Antibody Fv variants against a Pyrobaculum LigA domain protein

The target is an extradiol ring-cleavage dioxygenase LigAB LigA subunit domain-containing protein from Pyrobaculum, or possibly one domain of it. The site is mostly helical, with some loop residues, and mixes charged side chains with nonpolar patches.

Target sequence: MISRNDKFKIESLLRDFHLKPEVRERFKKEPDRVMQEYGIDPNYWPLLKEGRLRTLYQMGIHQLLLYHLAHVLGIKRDEYVRRINSPEY

Starting Fv: VH: QVQLVQSGAEVKKPGSSVKVSCKASGGNFISLALSWVRQAPGQGLEYLGYIEILPDIVNYNEKFKGRVTITADKSTSTAYMELSSLRSEDTAVYYCARPRYPSIFIKKLDDVWGQGTMVTVSS VL: DVVMTQSPLSLPVTLGQPASISCRSSQSLTNSDGDTYLNWFQQRPGQSPRRLIYKGSNRASGVPDRFSGSGSGTDFTLKISRVEAEDVGVYYCMQDFYFPRTFGQGTKLEIK

Backbone model:
């Protein structure tokens, strides 16, 4: 479904949300530019900006890294659990 | 801006099938998630199911599982809902819709709905 | 499935007056963080449904501030502070806490 290369690029960004506070803060201000710098295909940008966690999980993105995305997006723990488990949200 | 345009009205006999199309324009079709909802005449709304286009993941309301099939054609930016073994109680307007997910970037939701497709099931 | 019950089912209102619609769910729609998964939709005659309120009290894009939602747990209310002619239609509550999403039976708002 998702290529290994696309998966690597997305996971690199999500890992850097944890490891590099400056990347996390830049993403909040200019998300498209940050995703472009990581070489992430624009088809994935809405998934990351909207926090479509279940979609990303089912595409093969590592669950622990999705938690870092949720944190950056301001998605609280109960909503995180709900999004990753619910097909409708 | 995303727009959803549905196929025209259909009149069907009991026991047959109907396939309603929903063509998306003005946006990135592959990144969409689309819901299907119906409304019988003079009655409320009923949820059928949901498709995530990019991963091709479909979830059905259990009430309709086995009779409803939701698909998408990425090359034509079109989603489809097919309902089989039609009964008179399946007479309804069928809608496709694009929901939104709230985040720090999406603070006010602006769902998009198709115009609806009337399906009439009569002998 | 979660049952959503609306009252009244028919609501005649004088122009410029307030209107209030109730919705009750068969299960709580409020999570441990206090978020409420209750939505209100408007359907004008001959049109597709339109979301007015999400998460109990947040107005969707382009919705006038005369519309407000309130409530938590199992009891919810949609209020229109001053009814205008374009508010004629049917109003539905919908829960999106449990799968599948389920709707109330609708409240028809009319100008008397």
């Amino acid at each position: 479904m998702i290529s290994r290369n696309d998966k690597f690029k997305i996971e690199s960004l999500l890992r850097d949300f944890h490891l590099k506070p400056e990347v996390r803060e830049r993403f909040k201000k200019e998300p498209d530019r940050v995703m472009q710098e990581y070489g992430i295909d624009p088809n994935y940008w809405p998934l990351l900006k909207e926090g479509r966690l279940r979609t990303l999980y089912q595409m093969g993105i590592h669950q622990l890294l999705l938690y870092h995305l949720a944190h950056v997006l301001g998605i609280k723990r109960d909503e995180y659990v709900r999004r990753i488990n619910s097909p409708e949200y | 801006q995303v727009q959803l345009v549905q196929s025209g009205a259909e009149v069907k006999k009991p026991g047959s099938s109907v396939k309603v199309s929903c063509k998306a324009s003005g946006g990135n079709f592959i990144s969409l998630a689309l819901s299907w909802v119906r409304q019988a005449p003079g009655q409320g709304l009923e949820y059928l199911g949901y498709i995530e286009i990019l991963p091709d993941i479909v979830n059905y309301n259990e009430k309709f599982k086995g009779r409803v099939t939701i698909t998408a054609d990425k090359s034509t930016s079109t989603a489809y809902m097919e309902l089989s073994s039609l009964r008179s109680e399946d007479t309804a307007v069928y809608y496709c819709a694009r929901p939104r997910y709230p985040s720090i970037f999406i603070k006010k939701l602006d769902d998009v709905w198709g115009q609806g497709t009337m399906v009439t099931v009569s002998s | 499935d979660v049952v959503m019950t609306q009252s009244p089912l028919s609501l005649p209102v004088t122009l410029g007056q307030p209107a209030s619609i109730s919705c009750r769910s068969s299960q709580s729609l409020t999570n441990s963080d206090g978020d409420t998964y209750l939505n209100w939709f408007q359907q004008r005659p001959g049109q597709s449904p339109r979301r007015l309120i999400y998460k109990g009290s947040n107005r969707a894009s382009g919705v006038p501030d005369r519309f407000s939602g309130s409530g938590s747990g199992t009891d919810f209310t949609l209020k229109i502070s001053r009814v205008e002619a374009e508010d004629v239609g049917v109003y539905y509550c919908m829960q999106d806490f449990y799968f599948p999403r389920t709707f109330g039976q609708g409240t028809k708002l009319e100008i008397k």

Every structure and outcome described here is computed, not measured. H: and L: mark the binder's heavy and light chains, and unprefixed residues belong to the target. Numbering is sequential along each chain. Each mutant is built on and compared with the working design, the best so far.

1. With glutamate in place of H:Tyr101 and methionine in place of L:Lys55, the mutant ranks far worse. The tyrosine lies against Glu50, Arg52 and Tyr89, while the lysine only grazes Glu79. The mutant cannot be placed reliably, so repulsion between the new acid and Glu50 is only a possible cause.

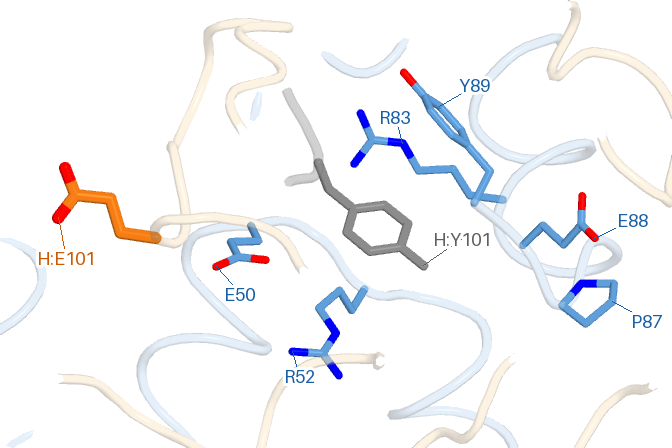
Glutamate in place of H:Tyr101, overlaid on the earlier pose near Glu50, Arg52 and Tyr89, with the old side chain gray, the new one orange and target residues blue. The close-ups each come from a single predicted structure, whose polar contacts are dashed; only those that persist from model to model count as bonds in the text.

2. Methionine in place of H:Phe105 and glutamate in place of L:Arg101 make the modelled interface deteriorate sharply. No dependable pose remains. The original ring sits among Phe27, Lys28, Pro31, Lys49 and Leu73, and the arginine forms a salt bridge with Glu88. Either losing the ring or reversing the charge could be responsible.

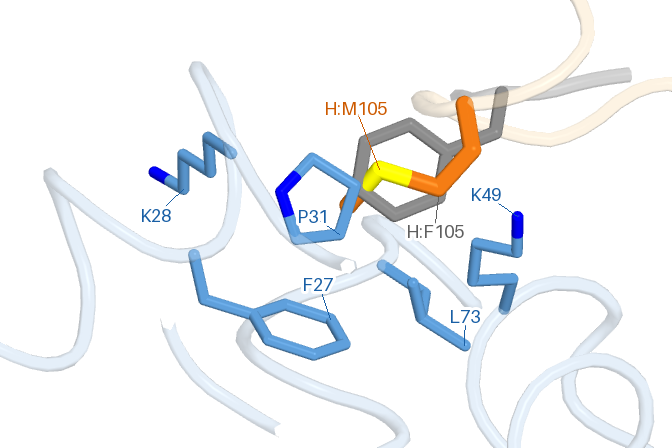
Methionine in place of H:Phe105, with Phe27, Lys28, Pro31, Lys49 and Leu73.

3. Arginine in place of L:Asp33, with asparagine in place of L:Pro100, ranks worse. The swap removes a like charge beside Asp78, but the arginine only brushes Arg77 and Asp78, and the asparagine has no stable partner. Neighbouring L:Ser32 loses its hydrogen bonds to Asp78, which may outweigh any relief.

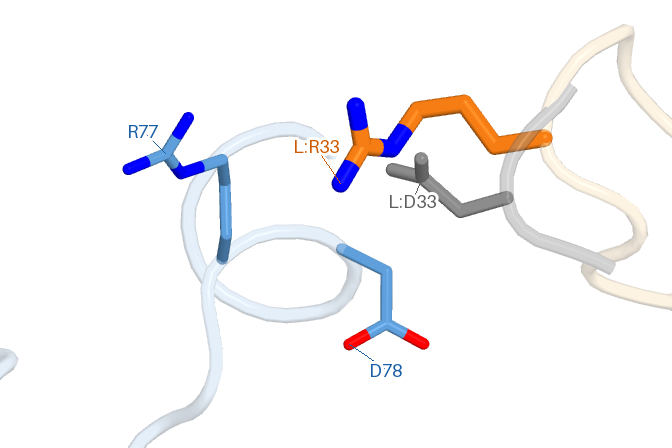
Arginine in place of L:Asp33 near Arg77 and Asp78, with the old binder overlaid on the new pose.

4. This mutant carries isoleucine in place of both H:Ser31 and H:Pro102, and it ranks worse. Both positions keep their backbone hydrogen bonds. H:Ile31 adds contact with Leu47, but H:Ile102 gives up Tyr89, and the H:Glu52 salt bridge moves from Arg52 to Arg54. The branched side chains may disturb the surrounding fit.

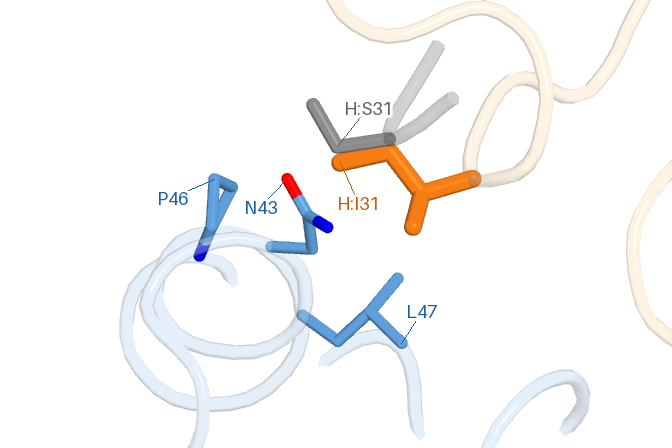
Isoleucine in place of H:Ser31, with Asn43, Pro46 and Leu47.

5. With asparagine in place of H:Ile30 and alanine in place of H:Pro55, the modelled interface improves. Both touch less: the asparagine only skims Asn43, and the alanine keeps Met59 but leaves Thr55. The benefit may come from their neighbours, as H:Ser31 bonds to the Asn43 backbone, H:Glu52 settles against Arg52 and H:Leu54 reaches Leu47. Both swaps enter the working design.

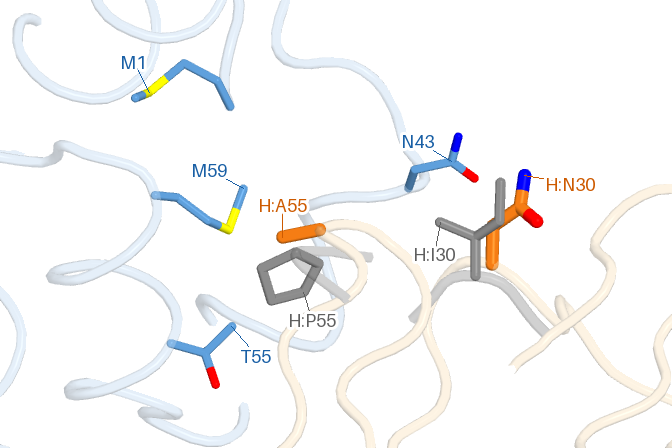
Alanine in place of H:Pro55 and asparagine in place of H:Ile30, with Asn43, Thr55 and Met59.

6. Leucine in place of H:Ser103, together with histidine in place of L:Phe99, ranks far worse. The serine hydrogen-bonds to the Lys49 backbone, which a leucine side chain cannot do. The phenylalanine covers Pro87 and Glu88, where a more polar ring may fit poorly. With no trustworthy pose, both explanations are tentative.

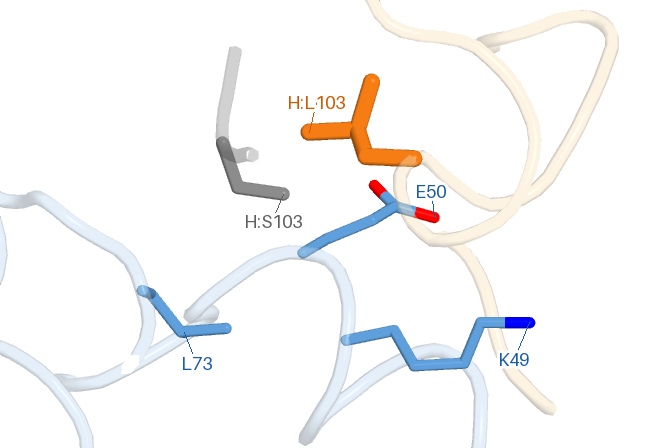
Leucine in place of H:Ser103, overlaid on the earlier pose beside Lys49, Glu50 and Leu73.

7. Given tyrosine in place of L:Asn31 and glutamate in place of L:Ser32, the modelled interface deteriorates greatly. The tyrosine still meets Asp78. The glutamate pairs with Arg77 but sets a negative charge beside Asp78, where serine offers a side-chain hydrogen bond. The pose shifts, and heavy-chain bonds to Asn43 disappear.

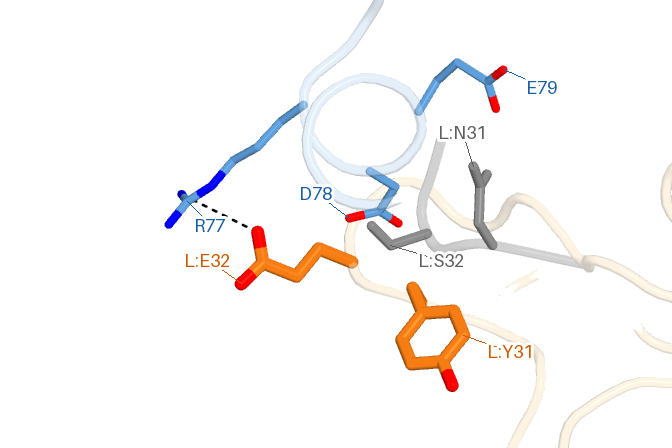
Glutamate in place of L:Ser32 and tyrosine in place of L:Asn31, with Arg77, Asp78 and Glu79.

8. Lysine in place of H:Glu52 and phenylalanine in place of H:Tyr101 leave the ranking about level. Lysine forfeits the Arg52 salt bridge but still bonds to Thr55 and adds bonds to Gln58 and the Pro87 backbone. Phenylalanine contacts Arg52 and Glu88 as well as Tyr89. Gains and losses seem to cancel, and neither swap is kept.

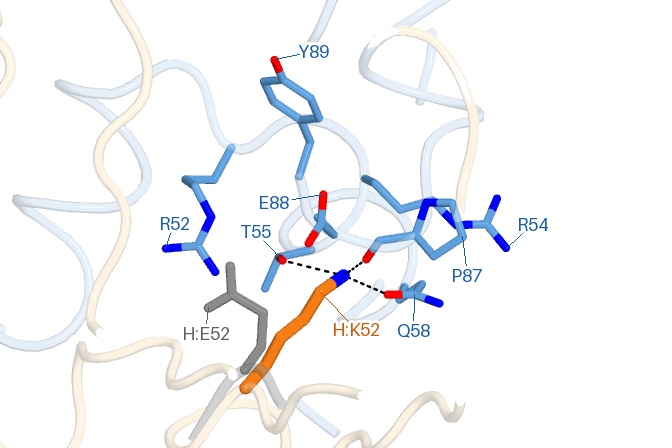
Lysine in place of H:Glu52, with Arg52, Thr55, Gln58, Pro87 and Glu88.

9. Arginine in place of both H:Ser31 and H:Ser103 ranks far worse. The serines bond to the target backbone at Asn43 and Lys49, respectively. Long, charged side chains probably cannot fit so close, though the prediction settles on no clear arrangement.

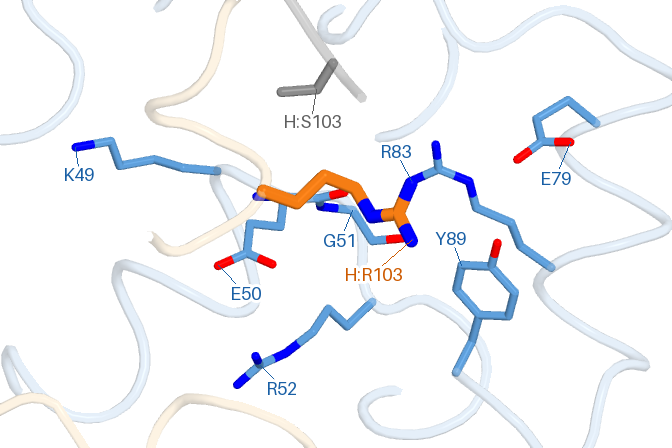
Arginine in place of H:Ser103, overlaid on the earlier pose near Lys49, Glu50 and Arg52.

10. With arginine in place of H:Ala55 and asparagine in place of L:Arg101, the modelled interface deteriorates severely. H:Arg55 extends contact from Met59 to Thr55 and Gln58. However, the short, neutral L:Asn101 hardly reaches Glu88, and H:Glu52 parts from Arg52. The lost salt bridges may outweigh the added packing.

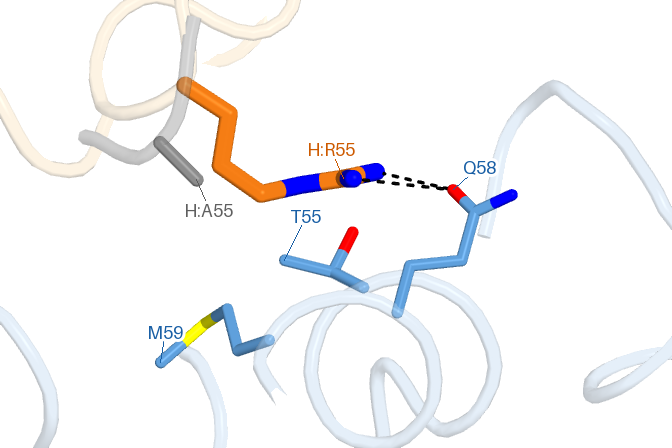
Arginine in place of H:Ala55, with Thr55, Gln58 and Met59.

11. A mutant with leucine in place of H:Ser31 and asparagine in place of H:Ile57 ranks far worse. Leucine exchanges the bond to the Asn43 backbone for packing against Asn43 and Leu47. Asparagine lacks the isoleucine's close fit to Thr55 and Gln58. The binder shifts, and the H:Glu52 salt bridge again moves to Arg54.

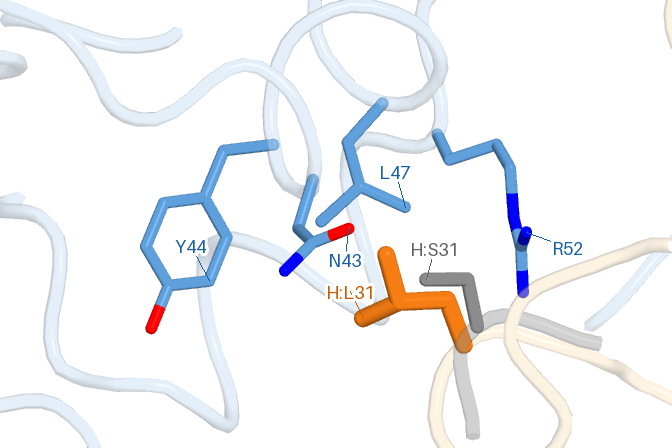
Leucine in place of H:Ser31 near Asn43, Leu47 and Arg52, with the old binder overlaid on the new pose.

12. Proline in place of H:Phe105 and isoleucine in place of L:Asp33 give a worse ranking. Proline leaves the patch around Phe27 and Leu73 vacant, and the same loop loses polar links to Lys49, Glu50 and Arg83. Isoleucine keeps Lys76 but drops Asp78. Both swaps remove contacts, so either may contribute.

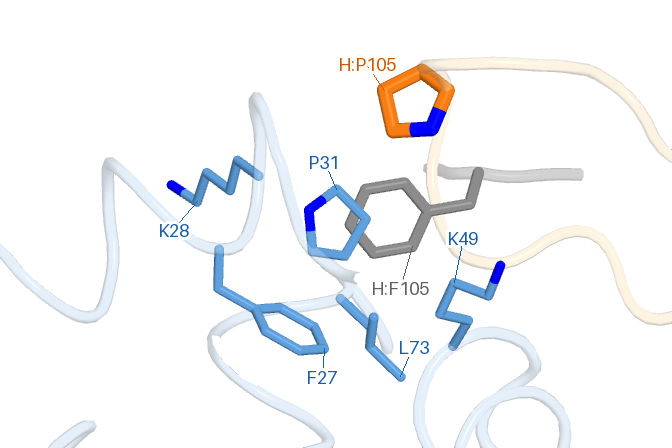
Proline in place of H:Phe105, with Phe27, Lys28, Pro31, Lys49 and Leu73.

13. Proline in place of H:Tyr101, with glutamine in place of H:Pro102, ranks better. H:Pro101 keeps Tyr89 and adds Glu50, against which H:Arg100 now also rests. The bond from H:102 to Arg83 uses the binder's backbone and survives. Moving the proline may shape the loop to suit Glu50. This mutant becomes the working design.

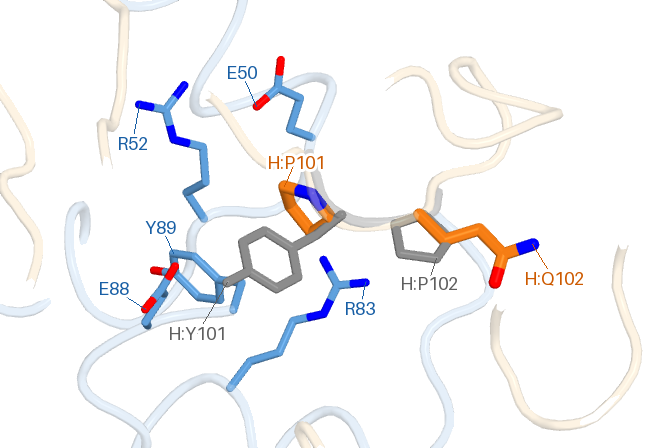
Proline in place of H:Tyr101 and glutamine in place of H:Pro102, with Glu50, Arg83 and Tyr89.

14. With isoleucine in place of L:Asn31 and glutamate in place of L:Asp33, the modelled interface deteriorates. Isoleucine retains contact with Asp78. Glutamate trades Lys76 for hydrogen bonds to Arg77 and Asp78, with the like charges still close. H:Leu54 loses Met59, but the contacts do not clearly explain the result.

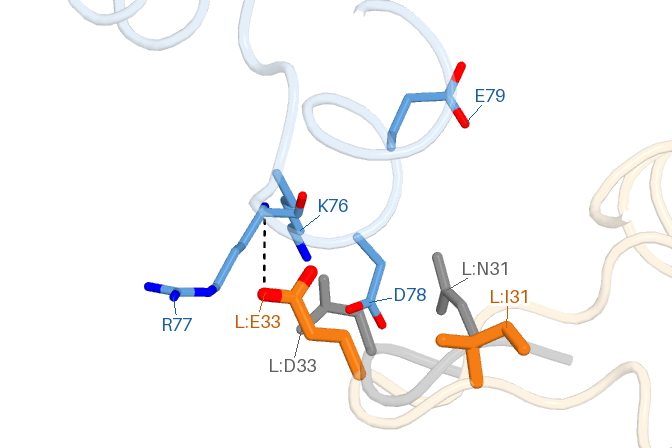
Glutamate in place of L:Asp33 and isoleucine in place of L:Asn31, with Lys76, Arg77 and Asp78.

15. Asparagine in place of H:Ser35, combined with leucine in place of H:Glu52, ranks far worse. The serine's hydrogen bond to Glu88 disappears. Leucine still touches Thr55 but can neither bond to it nor pair with Arg52, so the cost plausibly lies in polar groups left without partners.

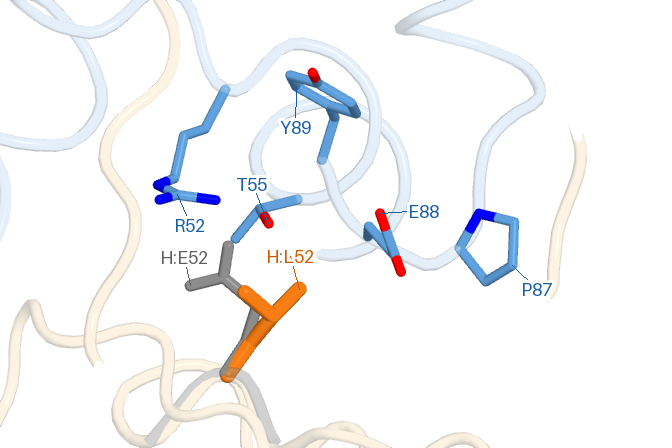
Leucine in place of H:Glu52, with Arg52, Thr55 and Glu88.

16. Phenylalanine in place of H:Pro99 and proline in place of H:Gln102 improve the modelled interface. H:Pro99 has no lasting contact, whereas phenylalanine just reaches Tyr89, and L:Arg101 gains a hydrogen bond to that tyrosine. The restored proline keeps the backbone bond to Arg83. Some contacts are lost elsewhere, so loop shape may be part of the explanation. Both swaps are carried forward.

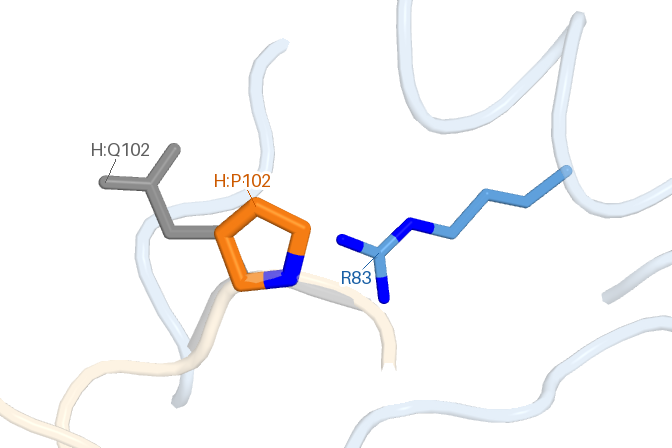
Proline in place of H:Gln102, beside Arg83.

17. With serine in place of H:Glu52 and threonine in place of H:Ile57, the mutant ranks worse. Serine loses the Arg52 salt bridge and scarcely reaches Thr55. Threonine gains a hydrogen bond to Gln58 but leaves Thr55. The shorter side chains apparently cover this helix too thinly.

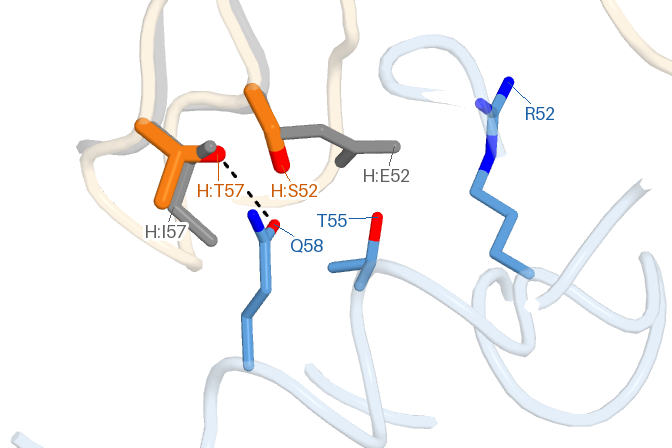
Serine in place of H:Glu52 and threonine in place of H:Ile57, with Arg52, Thr55 and Gln58.

The best design overall is mutant 16, which ranks far better than the start and has a confidently predicted interface. It differs from the start by H:Asn30, H:Ala55, H:Phe99 and H:Pro101.

Final Fv: VH: QVQLVQSGAEVKKPGSSVKVSCKASGGNFNSLALSWVRQAPGQGLEYLGYIEILADIVNYNEKFKGRVTITADKSTSTAYMELSSLRSEDTAVYYCARFRPPSIFIKKLDDVWGQGTMVTVSS VL: DVVMTQSPLSLPVTLGQPASISCRSSQSLTNSDGDTYLNWFQQRPGQSPRRLIYKGSNRASGVPDRFSGSGSGTDFTLKISRVEAEDVGVYYCMQDFYFPRTFGQGTKLEIK

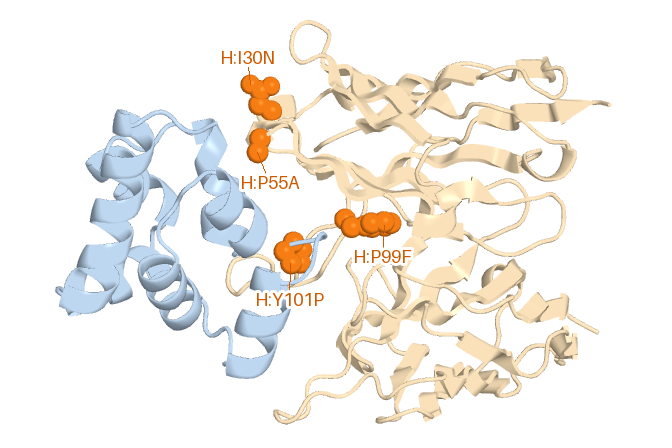
The final complex, with the target pale blue, the binder pale orange and side chains that differ from the start as orange spheres.

Because swaps come in pairs, preferences at single positions are inferences. In the third heavy-chain loop, the predictions favor an aromatic ring at H:105 for the Phe27 and Leu73 patch, a small hydrogen-bond donor at H:103 for the Lys49 backbone, and H:Arg100 facing Glu50. Phenylalanine at H:99 and prolines at H:101 and H:102 suit this arrangement.

Elsewhere on the heavy chain, they favor serine at H:31 and nonpolar contact from H:Leu54, a small H:Ala55 and H:Ile57. H:52 appears to need a long polar side chain that bonds to Thr55: glutamate serves, and lysine is tolerated alongside H:Phe101. On the light chain, they favor L:Arg101 and L:Phe99 at Glu88, with L:Asn31, L:Ser32 and L:Asp33 left intact around Asp78.

The predictions argue against bulk at H:31 or H:103, short or nonpolar residues at H:52, and loss of the H:105 ring or the positive charge at L:101. An added local contact often fails to pay when neighbouring hydrogen bonds or salt bridges are lost with it.